# A nanobody against a ChrR cupin-like domain

On the ChrR cupin-like domain protein from Gammaproteobacteria, the surface covered by the nanobody was built from both strands and loops. The strands presented mostly aromatic and aliphatic side chains, along with an arginine, while the loops mixed nonpolar, polar and charged residues.

Target sequence: MIIPFMKENIKWSKTPFSGVEFCWLSEKTENGRTAILKFDDHAELPLHNHPGWEQIYVLEGRLQINSEIYKTNDFALIEGKTDHSILALEPSKYITISQIEGVNIIE

Starting nanobody: QVQLVESGGGLVQAGDSLRLSCAASGRTLSTYPTAWFRQAPGKEREFVAAINWSGETTYYADSVRGRFTISKDNAKNTVNLRMNSLKSEDTAIYYCAAVETILDDEKRDESDFKYWGQGTQVTVSS

Folding the sequences together gives this model.
């Protein structure tokens, strides 16, 4: 079975963090869940981790994840329980796939 | 860590209104989706109402829609449940629950919530 999500159906929802919005592209399943995120210039997510892995594919812009800068078409696999923060160095978007629901915000 | 304490329960008559409050300590509820659940004697705990982190979006079980209102008071770091037109079937222990997340989700079940209060009893007599 193919469950489509067309770009015309993206509806941006706010996060608690100014300038960071998202849209779920898939439903929660045992195989993880996919979202697209949009960051305004210099918007950020604070230091956090997840119980499972997260995969990030950058669609546009420039994002600093911890000490490294990721640009369009760059990819990061973040292993479970790895602390990371994300800062947009310009307006940016990425796809993320999270293995297991949950987050721990550090501080 | 979020610690949740419910208050405002009590004995009321059918048709009365009651306001429950969930106070948070430790971290602020402004970054946590929050919900109310209830458990009647001999029944499984069931969802009542939820509110997203900003307070802009609310969700209700069909059995309470139109009668109950969930809201946030960020100044007091509380989430409140105003219950109007109470019925005997609303008798239950009411629990406040919160989830730590960055990406909110309107489809949540009991197992998604990380933090729980001890509950407050609401009893509606006819």

All structures described here were predicted, and the effects were computed at the interface rather than measured. Numbering runs sequentially along each chain and follows no antibody scheme.

At the start, the binder's CDR3 supplied most of the interface. Its Ile102 lay among target Thr15, Phe17, Leu45, His48 and Val103, its Leu103 rested on the strands, and its Asp105, Arg108 and Asp112 formed salt bridges. Binder Thr31 in CDR1 and Trp53 in CDR2 met the target loop around Pro16. Each trial was made on, and compared with, the best design so far, here called the working design.

## CDR3 and the target's strands

The first trial put lysine in place of binder Leu103 and was expected to hurt. Leucine had packed against target Phe22, Trp24 and Leu37, whereas the variant could not be placed with confidence. Burying a charge among nonpolar groups may have been too costly in this setting, and the starting design was kept.

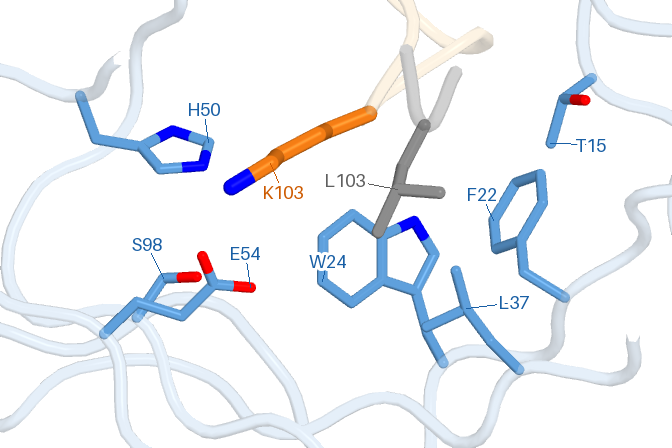
Lysine (orange) in place of binder Leu103 (gray), laid onto the earlier pose, with target residues including Phe22, Trp24 and Leu37 in blue. Only one of the repeated predictions is pictured each time, with dashes for its possible hydrogen bonds; the text counts only contacts that most of the models share.

Isoleucine in place of binder Thr101, with threonine in place of Asp105, was also expected to hurt. Thr101 had only grazed target Pro16 and Val103, while Asp105 had formed a salt bridge with target Arg33, near the like charge of target Glu101. No reliable pose emerged, and the effects of the two substitutions could not be separated.

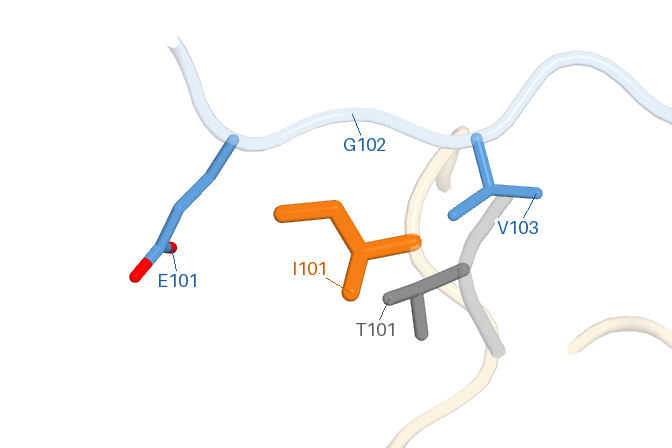
Isoleucine in place of binder Thr101, beside target Glu101, Gly102 and Val103.

## CDR1 and the loop around target Pro16

The next trial combined methionine in place of binder Ser30 with phenylalanine in place of Thr101, a pairing expected to hurt. Both original residues had brushed target Pro16, and Thr101 had also skimmed target Val103. Larger nonpolar groups may have been hard to fit here, but the modelled complex was too uncertain to show this.

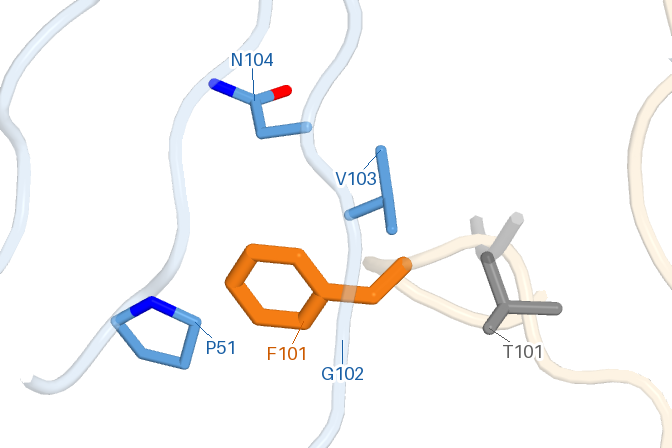
Phenylalanine in place of binder Thr101, near target Pro51, Val103 and Asn104.

On its own, aspartate in place of binder Thr31 was expected to hurt. Threonine had rested against target Pro16, and the variant had no dependable pose. A proline ring offers a carboxylate little in return for lost water, which plausibly explained the result.

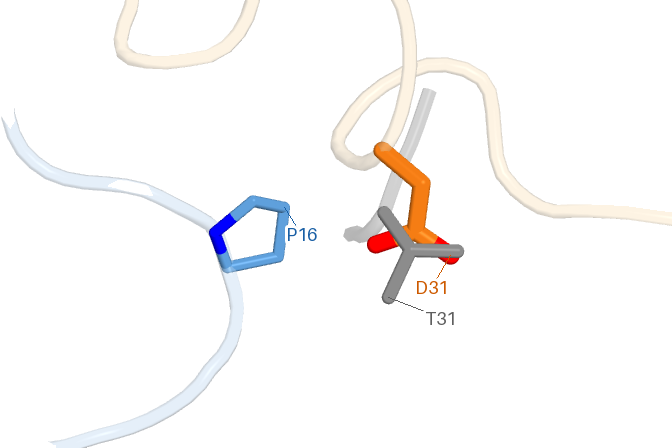
Aspartate in place of binder Thr31, next to target Pro16.

## The acidic residues of CDR3

Glycine in place of binder Asp112 was expected to hurt as well. The aspartate had paired with target Lys28, although it also lay near target Glu101. Glycine cannot form that salt bridge and makes a backbone more flexible. Either could have mattered, but the variant's placement was unresolved.

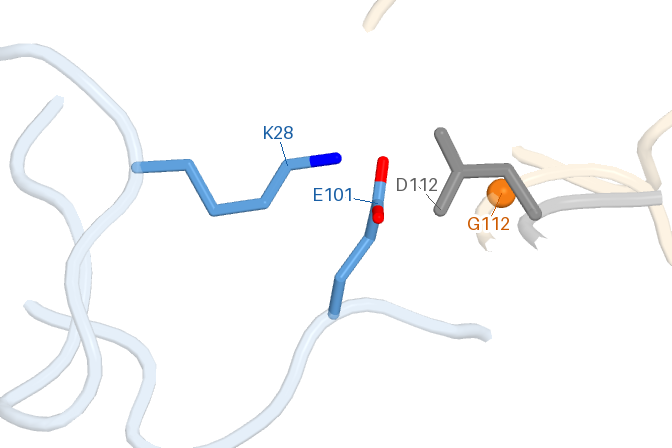
Glycine in place of binder Asp112, with target Lys28 and Glu101.

Glutamate in place of binder Asp105 was expected to help, and this variant became the working design. It kept the salt bridge with target Arg33 and, though still near the like charge of target Glu101, now packed against that residue. Binder Thr101 also settled onto target Pro16, and binder Asp104 onto target Phe22. The extra methylene may have let the charge pair persist while the loop seated more closely.

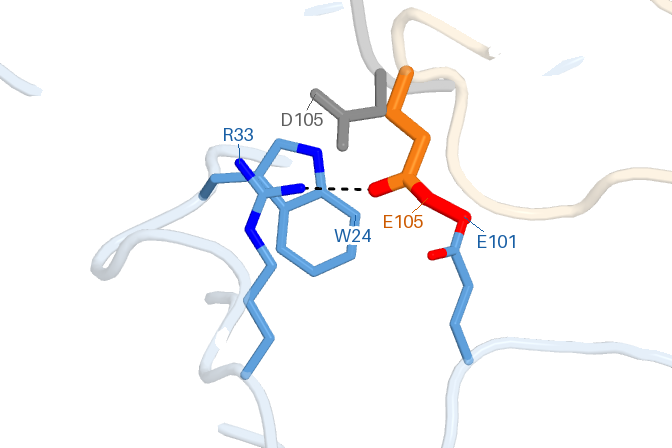
Glutamate in place of binder Asp105, with target Trp24, Arg33 and Glu101.

## The surface around target Trp24 and Arg33

Asparagine in place of binder Leu103, together with phenylalanine in place of Glu105, was expected to hurt greatly. The pair put a short polar amide where leucine had met the target's aromatic rings, and removed the charge that had paired with target Arg33. Either change could have contributed, and no trustworthy pose was available to distinguish them.

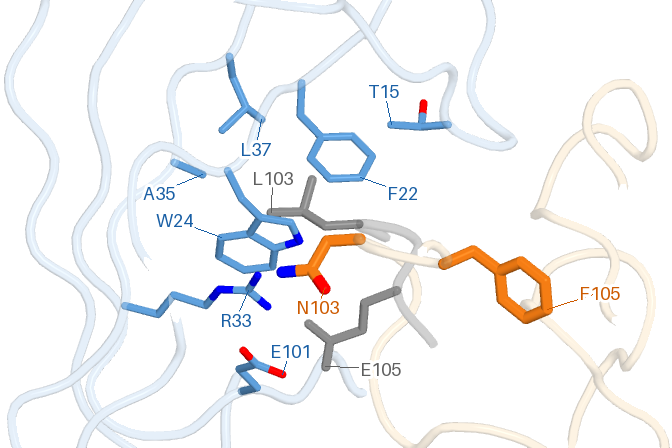
Asparagine and phenylalanine in place of binder Leu103 and Glu105, near target Phe22, Trp24, Arg33 and Leu37.

A trial with valine in place of binder Thr101 and threonine in place of Glu105 was likewise expected to hurt badly. Valine resembles the threonine that had packed against target Pro16 but lacks its hydroxyl, and threonine at binder position 105 could not preserve the salt bridge to target Arg33. The binding arrangement was uncertain, leaving the cause open.

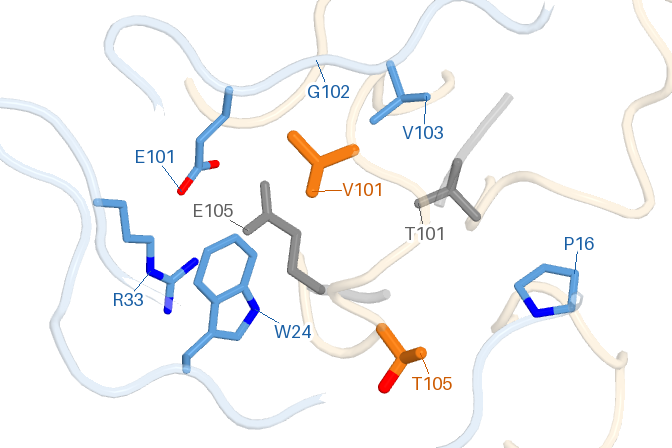
Valine and threonine in place of binder Thr101 and Glu105, near target Pro16, Trp24, Arg33 and Val103.

When lysine in place of binder Leu103 accompanied threonine in place of Glu105, the combination was expected to hurt severely. It introduced a charge where leucine had touched target Phe22, Trp24 and Leu37, and withdrew the acidic partner of target Arg33. The prediction gave no firm placement from which to read new contacts.

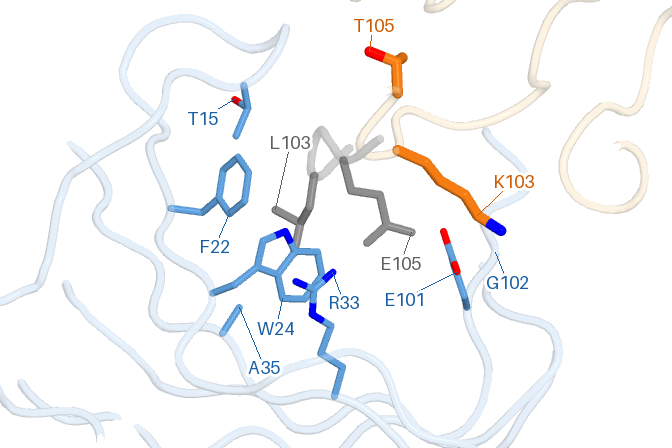
Lysine and threonine in place of binder Leu103 and Glu105, laid onto the earlier pose near target Phe22, Trp24 and Arg33.

## The target's C-terminal segment

Lysine in place of binder Arg27 in CDR1 and tryptophan in place of Glu100 in CDR3 were together expected to hurt. In the working design, Arg27 had packed against target Glu107 and formed a salt bridge with it, and Glu100 had lain against target Ile105. The lysine instead hydrogen-bonded to target Asn104 and the backbone of target Ile105, while the tryptophan made a backbone-to-backbone hydrogen bond with target Val103.

Binder Ile102 also gained target Pro16 but lost Leu45 and His48, and binder Thr101 lost its packing on that proline. This suggested a shift of CDR3 for which the new hydrogen bonds did not compensate.

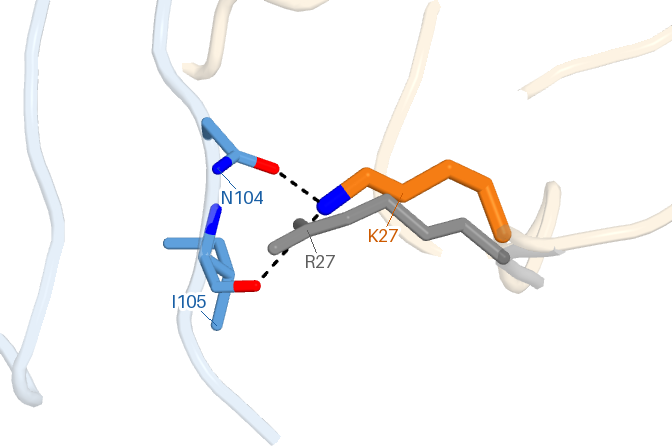
Lysine in place of binder Arg27, near target Asn104 and Ile105, with the old binder laid onto the new pose.

The following trial, leucine in place of binder Glu100 with tyrosine in place of Glu105, was expected to hurt by a wide margin. The glutamates had respectively packed against target Ile105 and paired with target Arg33, and no convincing pose was found without them. Tyrosine, like phenylalanine earlier, may have been too bulky at binder position 105, although neither was tried alone.

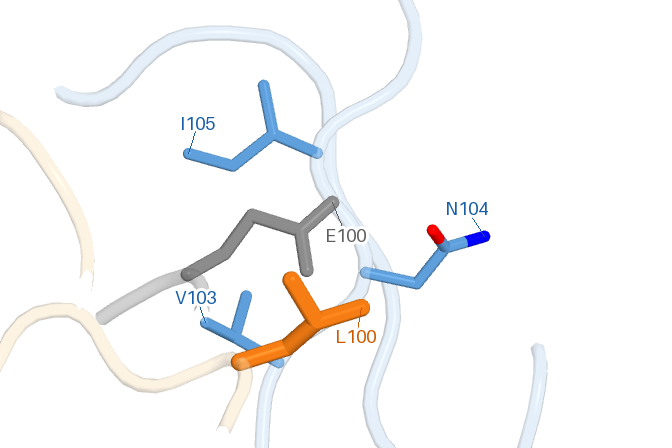
Leucine in place of binder Glu100, beside target Val103, Asn104 and Ile105.

## The middle of CDR3 and target Phe22

Asparagine in place of binder Asp104, paired with leucine in place of Asp112, was expected to hurt greatly. Asp104 had packed against target Phe22 and made a backbone hydrogen bond to target Trp24. Asp112, in this working design, merely lay near the like charge of target Glu101. Any relief of repulsion was apparently outweighed, but the poorly defined complex did not reveal how.

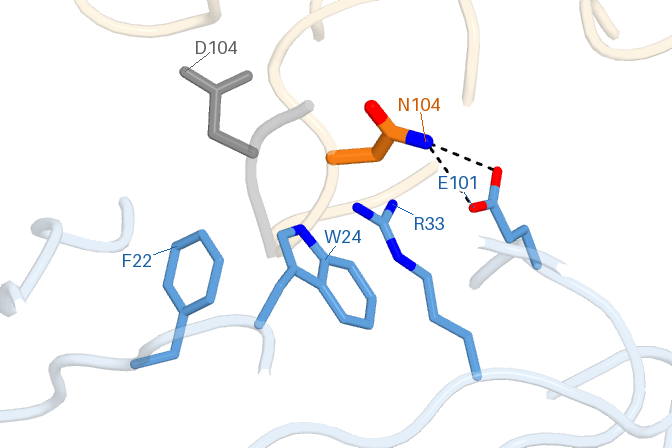
Asparagine in place of binder Asp104, with target Phe22, Trp24, Arg33 and Glu101.

With proline in place of binder Ile102 and glutamate in place of Asp104, the change was again expected to hurt badly. Isoleucine had nestled among target Phe17, Leu45, His48 and Val103, and the variant could not be positioned reliably. Proline has less reach and constrains the backbone, while the longer acid may have disturbed the contact with target Phe22.

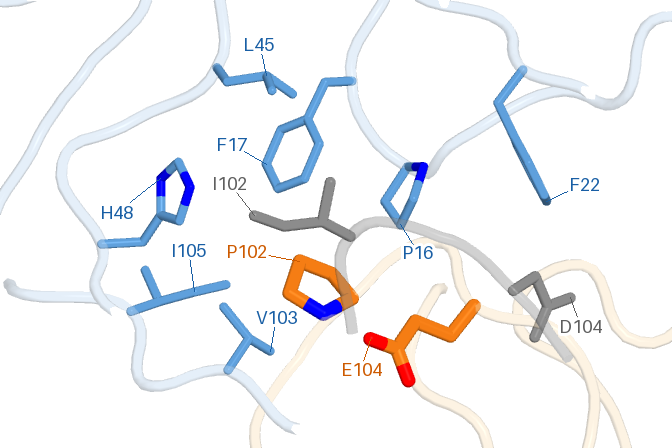
Proline and glutamate in place of binder Ile102 and Asp104, laid onto the earlier pose near target Phe17, Phe22, Leu45 and His48.

Glutamate in place of binder Ile102, with asparagine in place of Asp104, was expected to hurt severely too. A carboxylate probably suited the largely nonpolar surroundings of Ile102 poorly. However, the pose was doubtful and the residue against target Phe22 had changed as well, so neither substitution could be singled out.

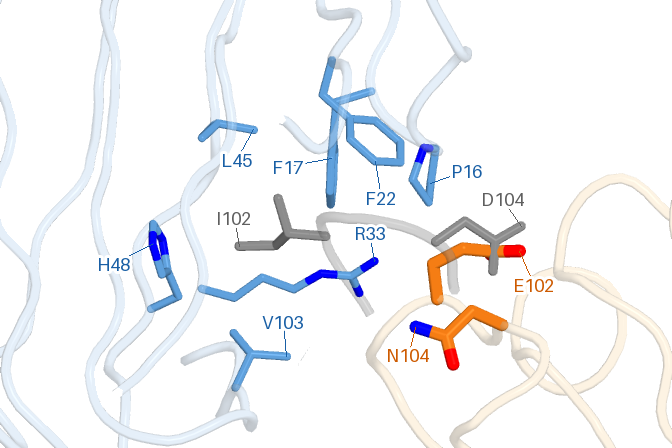
Glutamate and asparagine in place of binder Ile102 and Asp104, laid onto the earlier pose near target Phe17, Phe22, Leu45 and Val103.

Alanine in place of binder Pro33 in CDR1, combined with lysine in place of Leu103, was expected to help greatly, and both entered the working design. Binder position 33 had no consistent target contact before or after. The lysine packed against target Phe22 and Trp24, as leucine had, but met Ala35 instead of Leu37. Binder Thr31 gained target Phe17, binder Ile102 regained target Thr15, and binder Lys114 hydrogen-bonded to the backbone of target Val103. Binder Thr101 lost its packing on target Pro16, and target Glu101 lost both a salt bridge with binder Lys107 and its unfavorable closeness to binder Asp112.

Lysine's methylenes can lie against aromatic rings, and its charge can interact with their faces. Yet the same substitution had fared poorly in both earlier settings. Alanine may have let the loops adjust around it, and Glu105 may also have mattered, but no variant isolated these contributions.

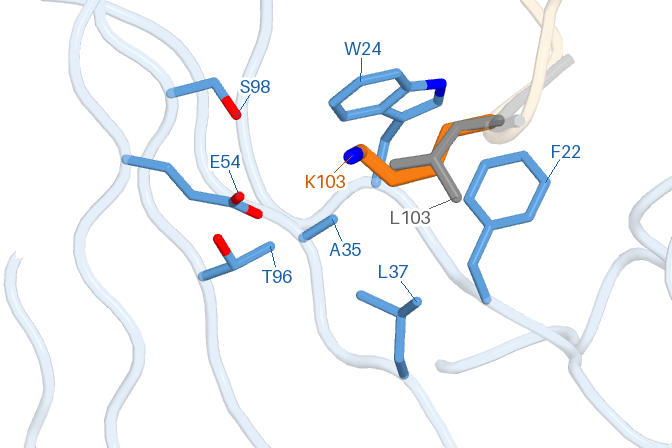
Lysine in place of binder Leu103, among target Phe22, Trp24, Ala35 and Leu37.

Glycine in place of binder Ser30 and threonine in place of Asp104 were jointly expected to hurt. Glycine, like serine, only skimmed target Pro16. Threonine kept the backbone hydrogen bond to target Trp24 but lost the packing against target Phe22. That loss was a plausible cause, although added flexibility in CDR1 could not be excluded.

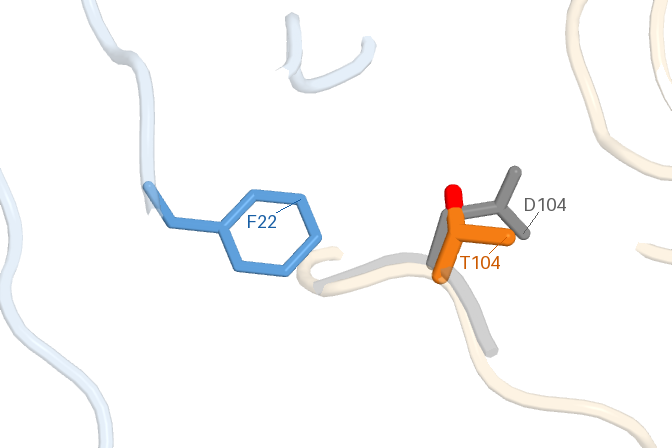
Threonine in place of binder Asp104, beside target Phe22.

## Contacts at target Pro16 and Arg33

Isoleucine in place of binder Ser30, with tyrosine in place of Thr31, was expected to make little difference, and the working design stayed as it was. Binder position 30 still only brushed target Pro16. Tyrosine retained the packing against target Pro16 and Phe17 and also reached target Ile105, so a broader contact brought no evident gain in this pairing.

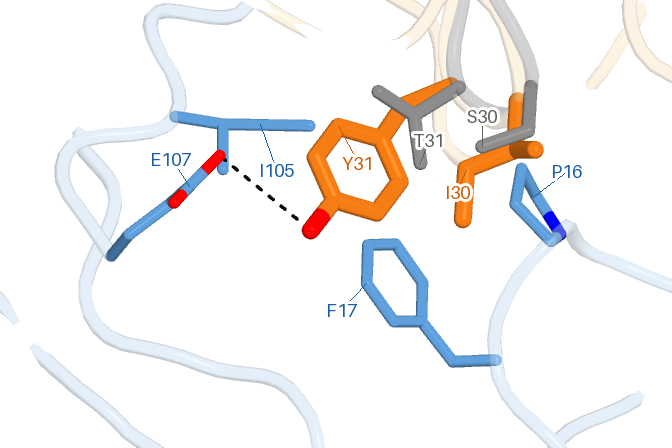
Isoleucine and tyrosine in place of binder Ser30 and Thr31, near target Pro16, Phe17 and Ile105.

Threonine in place of binder Glu105, with arginine in place of Lys107 in CDR3, was expected to help, and both were carried forward. Threonine kept the packing that glutamate now made against target Trp24, exchanged the salt bridge with target Arg33 for a hydrogen bond, and removed a like charge near target Glu101. Neither residue at binder position 107 touched the target consistently. Reduced repulsion was one possible explanation, but the arginine's share was unknown, and the earlier threonine variants suggested that any benefit depended on the surrounding sequence.

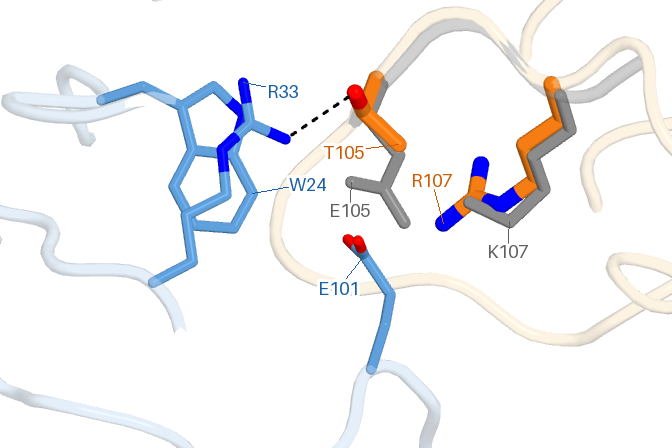
Threonine and arginine in place of binder Glu105 and Lys107, with target Trp24, Arg33 and Glu101.

## The interface as a whole

The best design overall carried alanine in place of Pro33, lysine in place of Leu103, threonine in place of Asp105 and arginine in place of Lys107. Together these were expected to help greatly relative to the start, and the interface was predicted with confidence.

Final nanobody: QVQLVESGGGLVQAGDSLRLSCAASGRTLSTYATAWFRQAPGKEREFVAAINWSGETTYYADSVRGRFTISKDNAKNTVNLRMNSLKSEDTAIYYCAAVETIKDTERRDESDFKYWGQGTQVTVSS

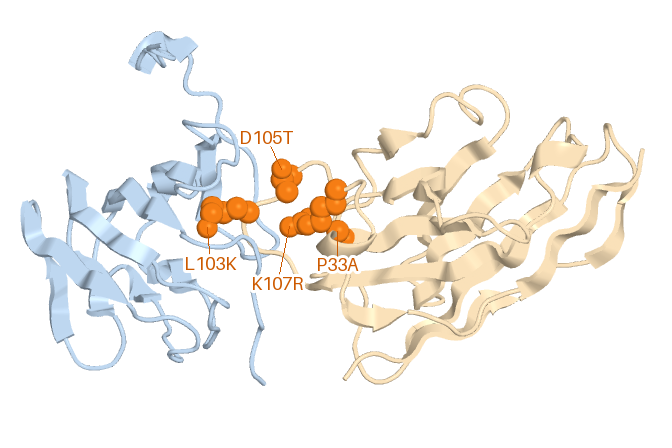
The final complex, with the target in pale blue, the binder in pale orange and the side chains that differ from the start as orange spheres.

The predictions favored an interface carried by binder positions 102 to 105. They preferred a nonpolar isoleucine at 102, against target Thr15, Leu45, His48 and Val103. Position 103 called for a hydrocarbon stretch against target Phe22 and Trp24, supplied by leucine or, in designs with binder Ala33, by lysine. Aspartate was favored at 104, packing against target Phe22 with a backbone hydrogen bond to target Trp24. Position 105 suited a polar partner for target Arg33, either glutamate or, in the final setting, threonine. Around this core, binder Thr31 and the aromatic Trp53 covered the target's Pro16 loop, while binder Glu100 and Lys114 engaged its C-terminal segment.

The predictions argued against aspartate at binder position 31, glycine at 112, and lysine at 103 as a lone change to the starting design. Less certainly, because the substitutions came in pairs, they disfavored nonpolar replacements at 100 and 101, proline or an acid at 102, departures from aspartate at 104, and aromatic rings at 105.